Interviewer: The target is a CheW-like domain-containing protein from Pseudomonadota: MTGQELYGLLVPLLDERLLVPRACVAEVSSMQVLQEMPGAPPWYLGICPWNGRSIPVVSFEGACGQRIPSIGARTRIVVFTCLGQKLPAGHFGIVTQGFPQLVRVSPTVIRSDDSRVFGERVPVLCQVRMVNEVPLVPDLDRLEEMIADETTVTA

The starting minibinder is: MMYFIEAHIQILKKYPYSNARLLEDTEDYVRVRAVFKLSADDKRSHIHDYEYDKKTGELKVIKIH

Structure prediction before any mutation:
Amino acid sequence: MTGQELYGLLVPLLDERLLVPRACVAEVSSMQVLQEMPGAPPWYLGICPWNGRSIPVVSFEGACGQRIPSIGARTRIVVFTCLGQKLPAGHFGIVTQGFPQLVRVSPTVIRSDDSRVFGERVPVLCQVRMVNEVPLVPDLDRLEEMIADETTVTA
Amino acid sequence: MMYFIEAHIQILKKYPYSNARLLEDTEDYVRVRAVFKLSADDKRSHIHDYEYDKKTGELKVIKIH
């Protein structure tokens, strides 16, 4: 039995999975009715109460310029802790299609995958290949910036 | 890209509340910018730039913001 391993979370979207550091996810919450933000882009779905604060909730697919999935029975809000200082609440949610799965992260498990090209302005760092999956590694800093730009403008 | 992933993993082992992005990829090294918090309750974000030596696998801080 090996010692401590690094773990991440595979966050399920409609047709993609996101691979994120485990520590960046604060909570997995039930889907709830969001307060819409007037004038915000479609991917900025709204705000909801969380931990005594109001946090923005977004569609990652929408932020990438793709179709925004319908809300269904498996839809959850995965709450991320911001690593920057751009959002007053310090957190934001991504709507997901199920619970994240814990996975081992190491250079022996993960290989780079260059089969897809992502635009400079989408919140994706890269795609990686694991045994059974080809998840996206999101650019969480860029996503925080995109959310902050929309929040600041409306405020 | 594999060298960036290796560097990112080393940073995560030290700073679990972190993310990183690639700044530069050369024949000899990759340079990476990491944003991190020291704990879940830390309200300050810290930013380091690292250089990851492709030959040795060593990661060193080259700038603190």
């Amino acid at each position: 039995m090996t010692g401590q391993e690094l773990y991440g979370l595979l966050v399920p979207l409609l047709d993609e999975r996101l691979l994120v550091p485990r520590a960046c996810v604060a909570e997995v919450s039930s889907m709830q009715v969001l307060q819409e933000m007037p004038g915000a882009p479609p991917w900025y779905l709204g705000i909801c109460p969380w931990n005594g604060r109001s946090i923005p909730v977004v569609s990652f697919e929408g932020a990438c310029g793709q179709r925004i999935p319908s809300i269904g029975a498996r839809t959850r809000i995965v709450v991320f802790t911001c690593l920057g200082q751009k959002l007053p609440a310090g957190h934001f949610g991504i709507v997901t299609q199920g619970f994240p799965q814990l996975v081992r992260v190491s250079p022996t498990v993960i290989r780079s995958d260059d089969s897809r090209v992502f635009g400079e302005r989408v919140p994706v760092l890269c795609q990686v290949r694991m045994v059974n999956e080809v998840p996206l590694v999101p650019d969480l800093d860029r996503l925080e910036e995109m959310i902050a730009d929309e929040t600041t403008v409306t405020a | 890209m594999m060298y960036f992933i290796e560097a990112h993993i080393q940073i995560l082992k030290k700073y679990p509340y972190s993310n990183a992005r690639l700044l530069e990829d050369t024949e000899d090294y990759v340079r990476v910018r990491a944003v991190f918090k020291l704990s879940a309750d830390d309200k300050r974000s810290h930013i380091h730039d690292y250089e990851y030596d492709k030959k040795t696998g060593e990661l060193k801080v080259i700038k603190i913001h």

Designer: Every structure and outcome here is a computed prediction, unconfirmed by experiment.

Interviewer: What do M1F and M2D do? Both binder methionines touch target S112, with M1 also on C126 and M2 on R111.

Designer: The variant comes out behind the start in the prediction. It has no reliable pose, so contacts cannot explain the loss.

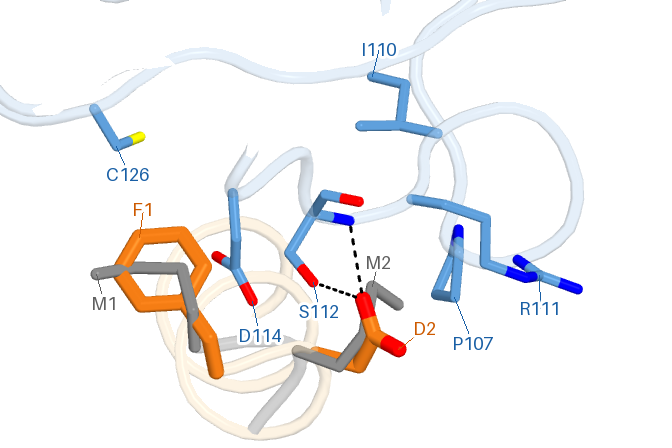
M1F and M2D near target R111, S112 and C126, with old side chains gray, new ones orange and target residues blue. The close-ups each come from a single predicted structure, whose polar contacts are dashed; the text counts only contacts that most of the models share.

Interviewer: And M2Q with I5L? Binder I5, in the first helix, also rests on target S112.

Designer: The prediction is level, so the start remains the incumbent. Binder Q2 hydrogen-bonds to target S112 and L5 reaches target V128, without evident benefit.

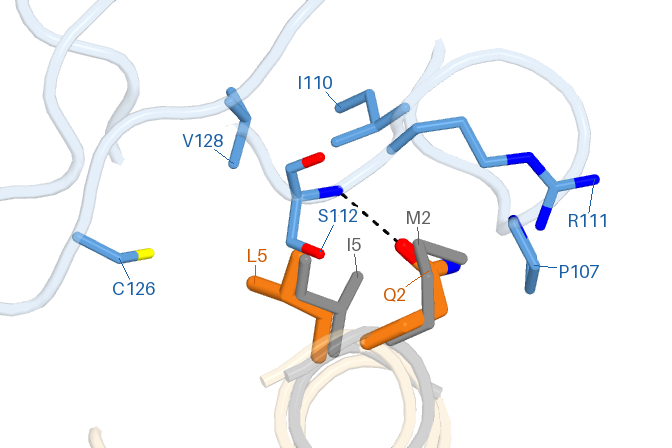
M2Q and I5L near target R111, S112 and V128.

Interviewer: What about M2Q, I9L and Y17R? Binder I9 lies against target L6 and V105 through P107, and loop residue Y17 against target A23.

Designer: This is expected to be a far stronger binder and becomes the incumbent. Binder L9 and R17 keep those partners, and Q2 bonds to the target's S112 backbone. Elsewhere, binder I5 gains target V128, and binder N19 hydrogen-bonds to target D139 and the L140 backbone. The whole binder may seat better, though no single mutation can take the credit.

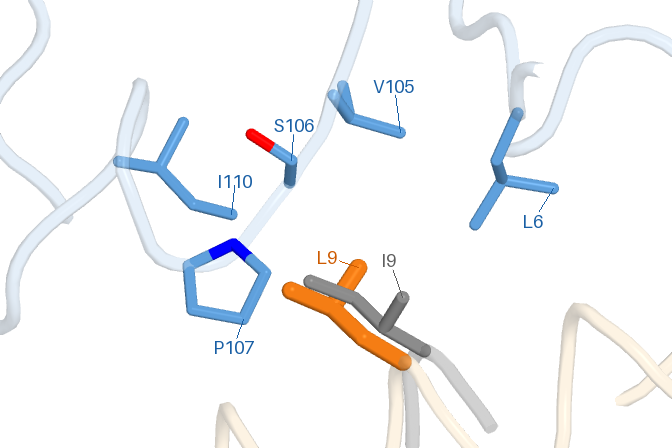
I9L beside target L6, V105, S106 and P107.

Interviewer: How about N19Y and K37Y? Binder N19 makes those bonds from the first strand, while loop residue K37 bonds to the target backbone at C82 and G84.

Designer: The variant falls far behind in the prediction. Binder Y19 spreads across target C24, L83 and L140, and Y37 bonds to target Q85, but the original bonds vanish, as do those from binder S45 to target L83 and G84. Added bulk seems a poor substitute for that polar network.

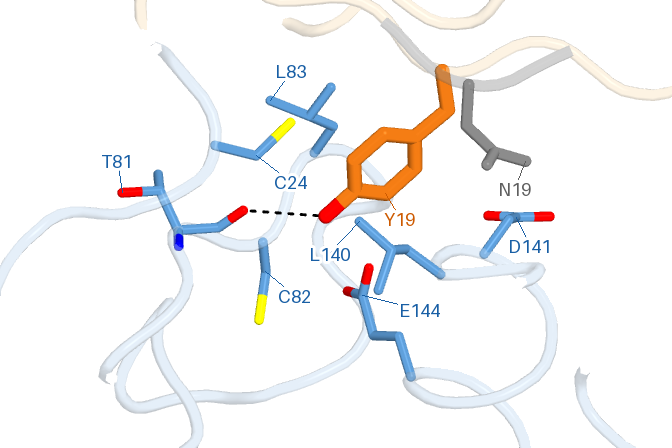
N19Y among target C24, T81, L83, L140 and D141.

Interviewer: What happens with H8Y and S45T? Binder H8 grazes target L125, and loop residue S45 bonds to the target backbone at L83 and G84.

Designer: This comes out ahead in the prediction, and both mutations carry forward. Binder Y8 only skims target P21, L125 and V137, while T45 keeps the L83 bond and loses the one to G84. The contacts do not explain the gain.

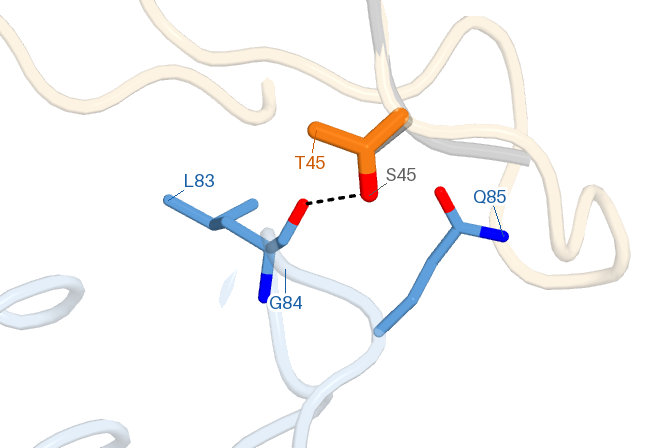
S45T beside target L83, G84 and Q85.

Interviewer: And R21Y with R44L? Binder R21, on the first strand, forms salt bridges with target D139 and D141, close to R142. Binder R44 just brushes target Q85.

Designer: A far weaker binder is expected. Binder Y21 merely grazes target L125, and binder N19 and K37 lose their bonds to target L140 and G84, respectively. Since binder L44 stays peripheral, the likely cause is removing the positive charge facing the aspartates.

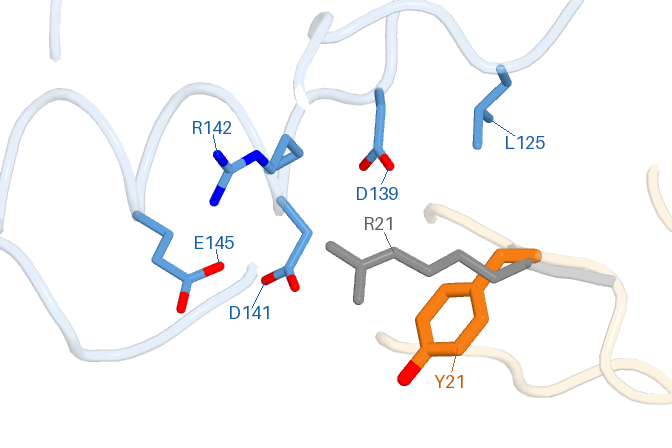
R21Y near target L125, D139, D141 and R142.

Interviewer: What of Q2F, F4S and P16D? Binder Q2 meets target R111 and S112. Binder F4 skims target L125, and P16 skims target P21, A23 and C24.

Designer: The prediction puts this far behind the incumbent. No dependable pose emerges, so the cause is unclear.

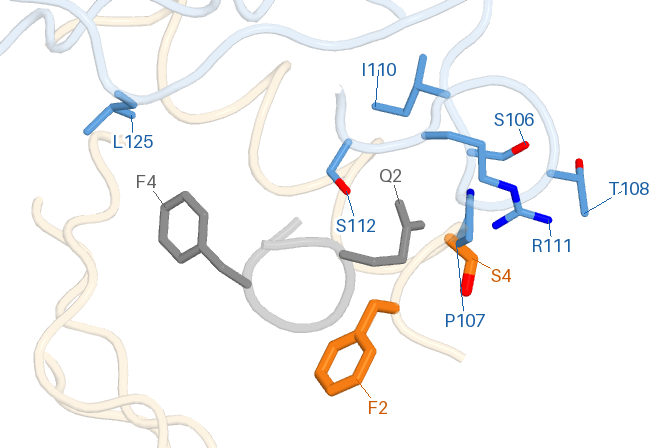
Q2F and F4S, laid onto the earlier design's pose, near target R111, S112 and L125.

Interviewer: How do Q2I, A20P and T45S fare? Binder Q2 bonds to target S112, A20 grazes target L125, and T45 bonds to target L83.

Designer: They come out about even, and the incumbent stays. Binder I2 loses the S112 bonds, while S45 regains its bond to target G84. Either small hydroxyl side chain seems acceptable at position 45, although the other mutations could mask a difference.

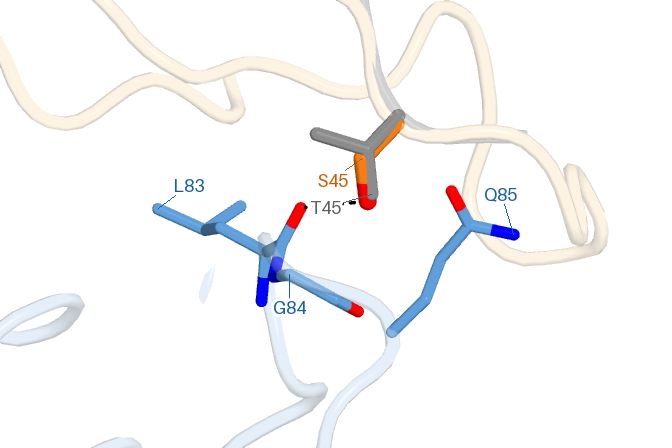
T45S beside target L83, G84 and Q85.

Interviewer: And Q2H, R17M and S18L? Binder R17 rests on target A23, while S18 has only glancing contact with target P21, C24 and L83.

Designer: Predicted binding is essentially unchanged. Binder H2 keeps a bond to target S112 through its backbone, M17 touches target A23 and T81, and L18 remains marginal. The charge at position 17 appears dispensable.

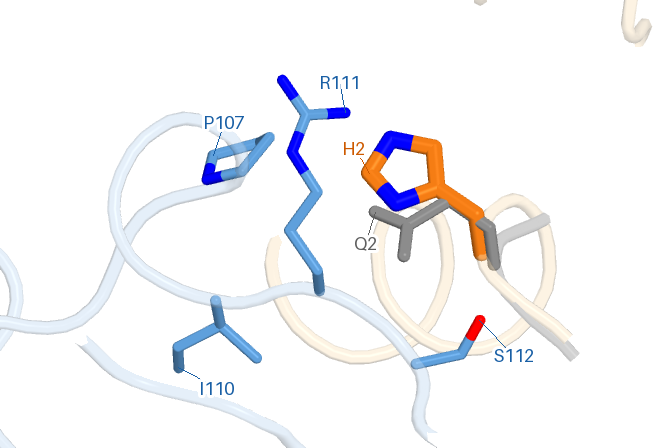
Q2H near target R111 and S112.

Interviewer: What about Q2N with K13F? Binder K13, in the helix, hardly reaches target M1, Q4 and L6.

Designer: The prediction is a tie. Binder N2 bonds to target S112 and F13 settles against target Q4 and L6, but binder L9 loses target V105, perhaps offsetting the new contact.

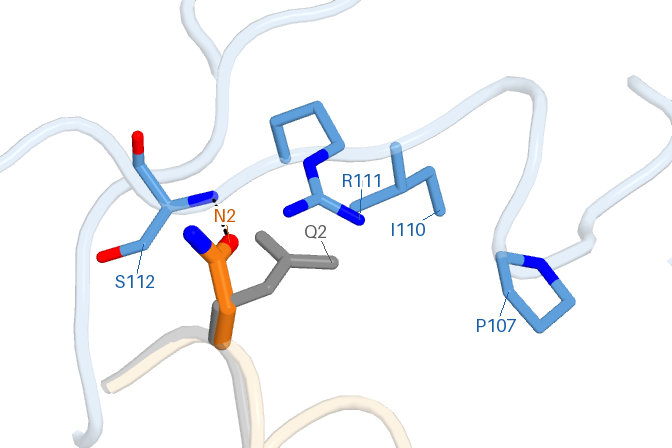
Q2N near target R111 and S112.

Interviewer: Suppose the mutations are I5V, F36G and K43T? Binder I5 sits against target S112, C126 and V128, F36 has no lasting contact, and K43 bonds to target Q85.

Designer: That draws level with the incumbent in the prediction. The shorter binder V5 only skims its patch, and R17 gains a bond to target A23. Binder T43 keeps the Q85 bond, presumably because it uses its backbone.

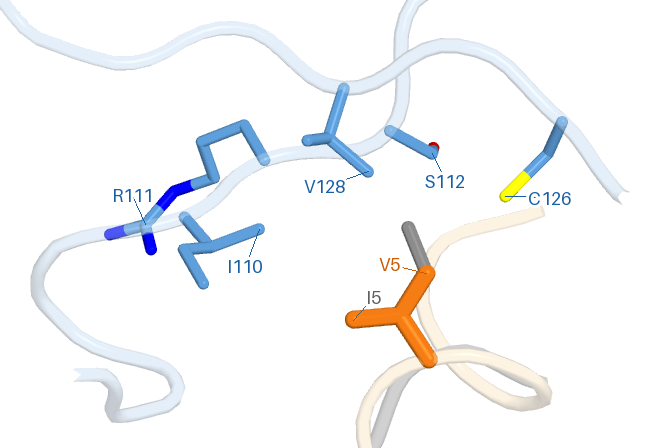
I5V near target S112, C126 and V128.

Interviewer: And L9I, L12A and K37F? Binder L9 and L12 share target L6, L12 also covers target P21, and K37 bonds to target C82 and G84.

Designer: This is expected to be a far weaker binder. Binder I9 keeps its partners, but A12 no longer reaches P21, and F37 lies on target T81 and L83 without hydrogen bonds. Either the smaller hydrophobic side chain or the missing amine could be responsible.

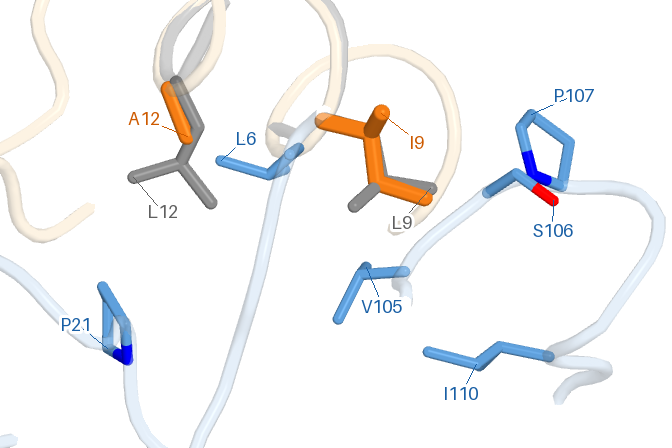
L9I and L12A near target L6, P21, V105 and P107.

Interviewer: What if binder L12, on target L6 and P21, and K37, on the target's C82 loop, change by L12Y and K37R?

Designer: The variant comes out behind in the prediction. Binder Y12 adds bonds to the target backbone at Y7 and R22, and R37 bonds to target L83 and G84, but binder L9 loses target L6. The larger side chains may disturb the fit despite their new contacts.

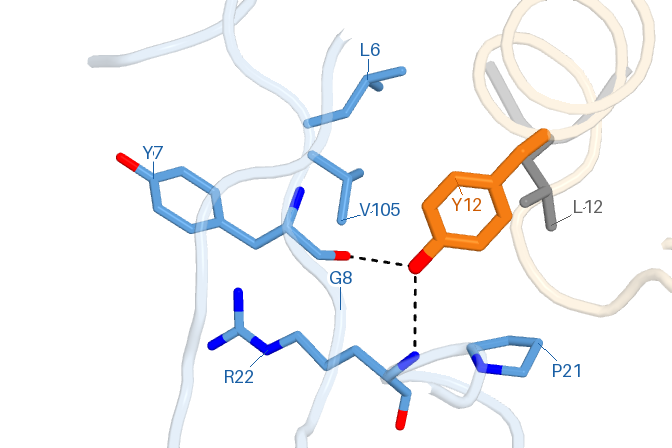
L12Y among target L6, Y7, P21 and R22.

Interviewer: How about L12S, K13N and P16V? Of those binder residues, only L12 makes firm contact, with target L6 and P21.

Designer: A much weaker binder is predicted. Binder S12 gives up L6 and bonds to the target backbone at R22 and A23. The pose moves, and binder I5 leaves target S112 and V128. Leucine at 12 may hold the helix in register, though it never changes alone.

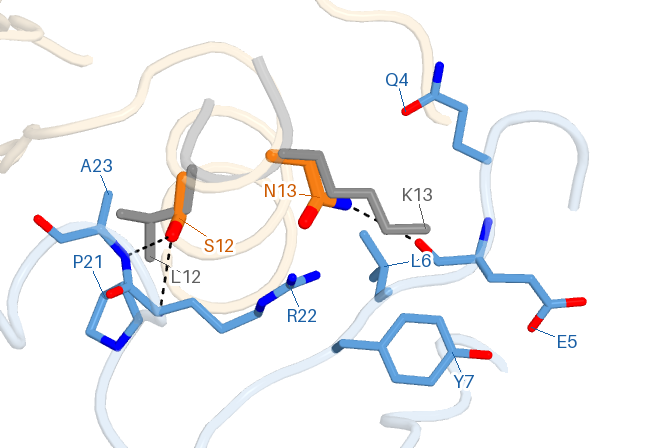
L12S and K13N near target L6, P21, R22 and A23, with the old binder laid onto the new pose.

Interviewer: And Q2W with F4Y? Binder Q2 meets target R111 and S112, while F4 brushes target L125.

Designer: The prediction shows no real change. Binder W2 lies on target P107 and R111, and Y4 on target C126, while L9 loses target L6 and V105. Packing may simply be redistributed along the helix.

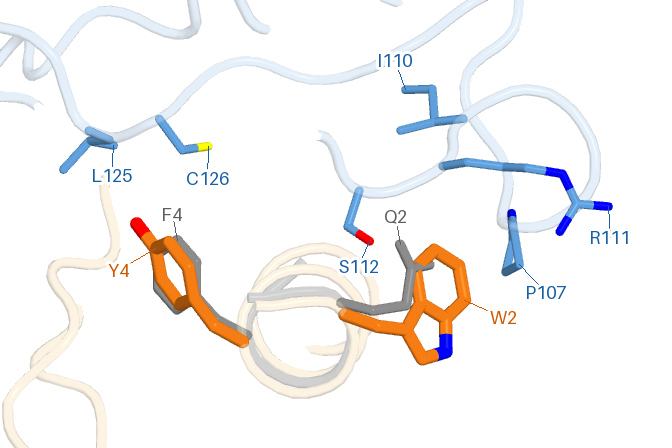
Q2W and F4Y near target P107, R111, L125 and C126.

Interviewer: What do M1I, E6L and N19H do? Binder M1 touches target C126, E6 grazes target P107, and N19 bonds to target D139 and L140.

Designer: They land far behind in the prediction. Binder I1 adds target S112 and binder L6 leans on target P107, but H19 lacks asparagine's bonds, and binder R21 loses its salt bridges. Disruption around the target's aspartates is the likeliest reason, consistent with the N19Y variant.

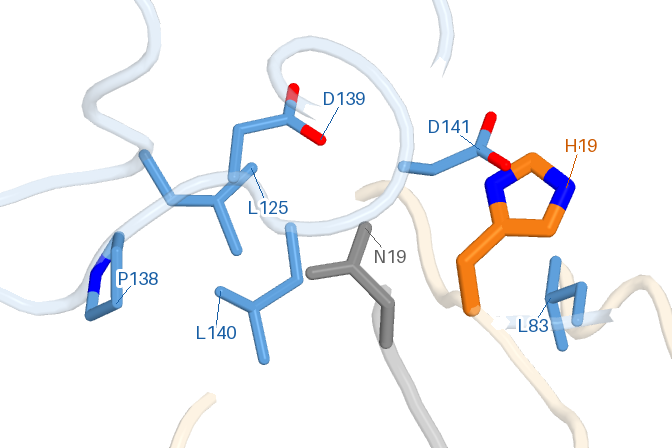
N19H near target L83, D139, L140 and D141.

Interviewer: And Q2R with K13R? Binder Q2 bonds to target S112, and K13 skims target M1, Q4 and L6.

Designer: Predicted binding stays about the same. Binder R13 bonds to the target's Q4 backbone, but R2 only grazes S112 and binder L9 loses much of its packing. These changes may cancel.

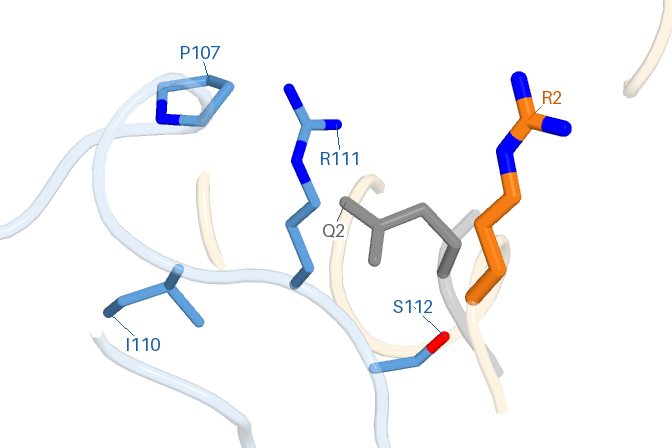
Q2R near target R111 and S112.

Interviewer: Which design comes out best overall?

Designer: The incumbent, carrying M2Q, H8Y, I9L, Y17R and S45T, has a confidently predicted interface and is expected to be a far stronger binder than the start. Its sequence is: MQYFIEAYLQILKKYPRSNARLLEDTEDYVRVRAVFKLSADDKRTHIHDYEYDKKTGELKVIKIH

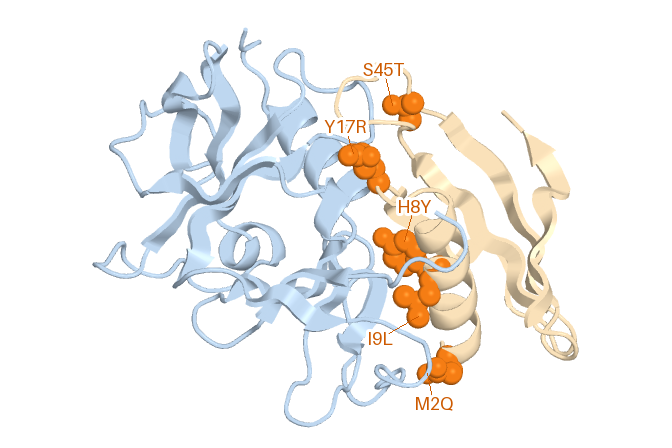
The final complex, with the target pale blue, the binder pale orange and side chains that differ from the start as orange spheres.

Interviewer: What does this target want from a binder?

Designer: The predictions favor a hydrophobic helix face, with binder I5 against target C126 and V128, and binder L9 and L12 over target L6, P21 and V105 through P107. They also favor precise polar partners: binder N19 and positively charged R21 at target D139 through D141, and binder K37 plus a small hydroxyl side chain at 45 bonding to the backbone of the target's C82 through Q85 loop.

Binder positions 2, 13 and 17 appear more forgiving, though variants with aspartate or phenylalanine at 2 lose a reliable pose. Because mutations come in groups, these assignments are inferences, but the predictions argue against shrinking or enlarging binder L12, placing aromatic rings at 19, 21 or 37, or trading their hydrogen bonds and salt bridges for bulk.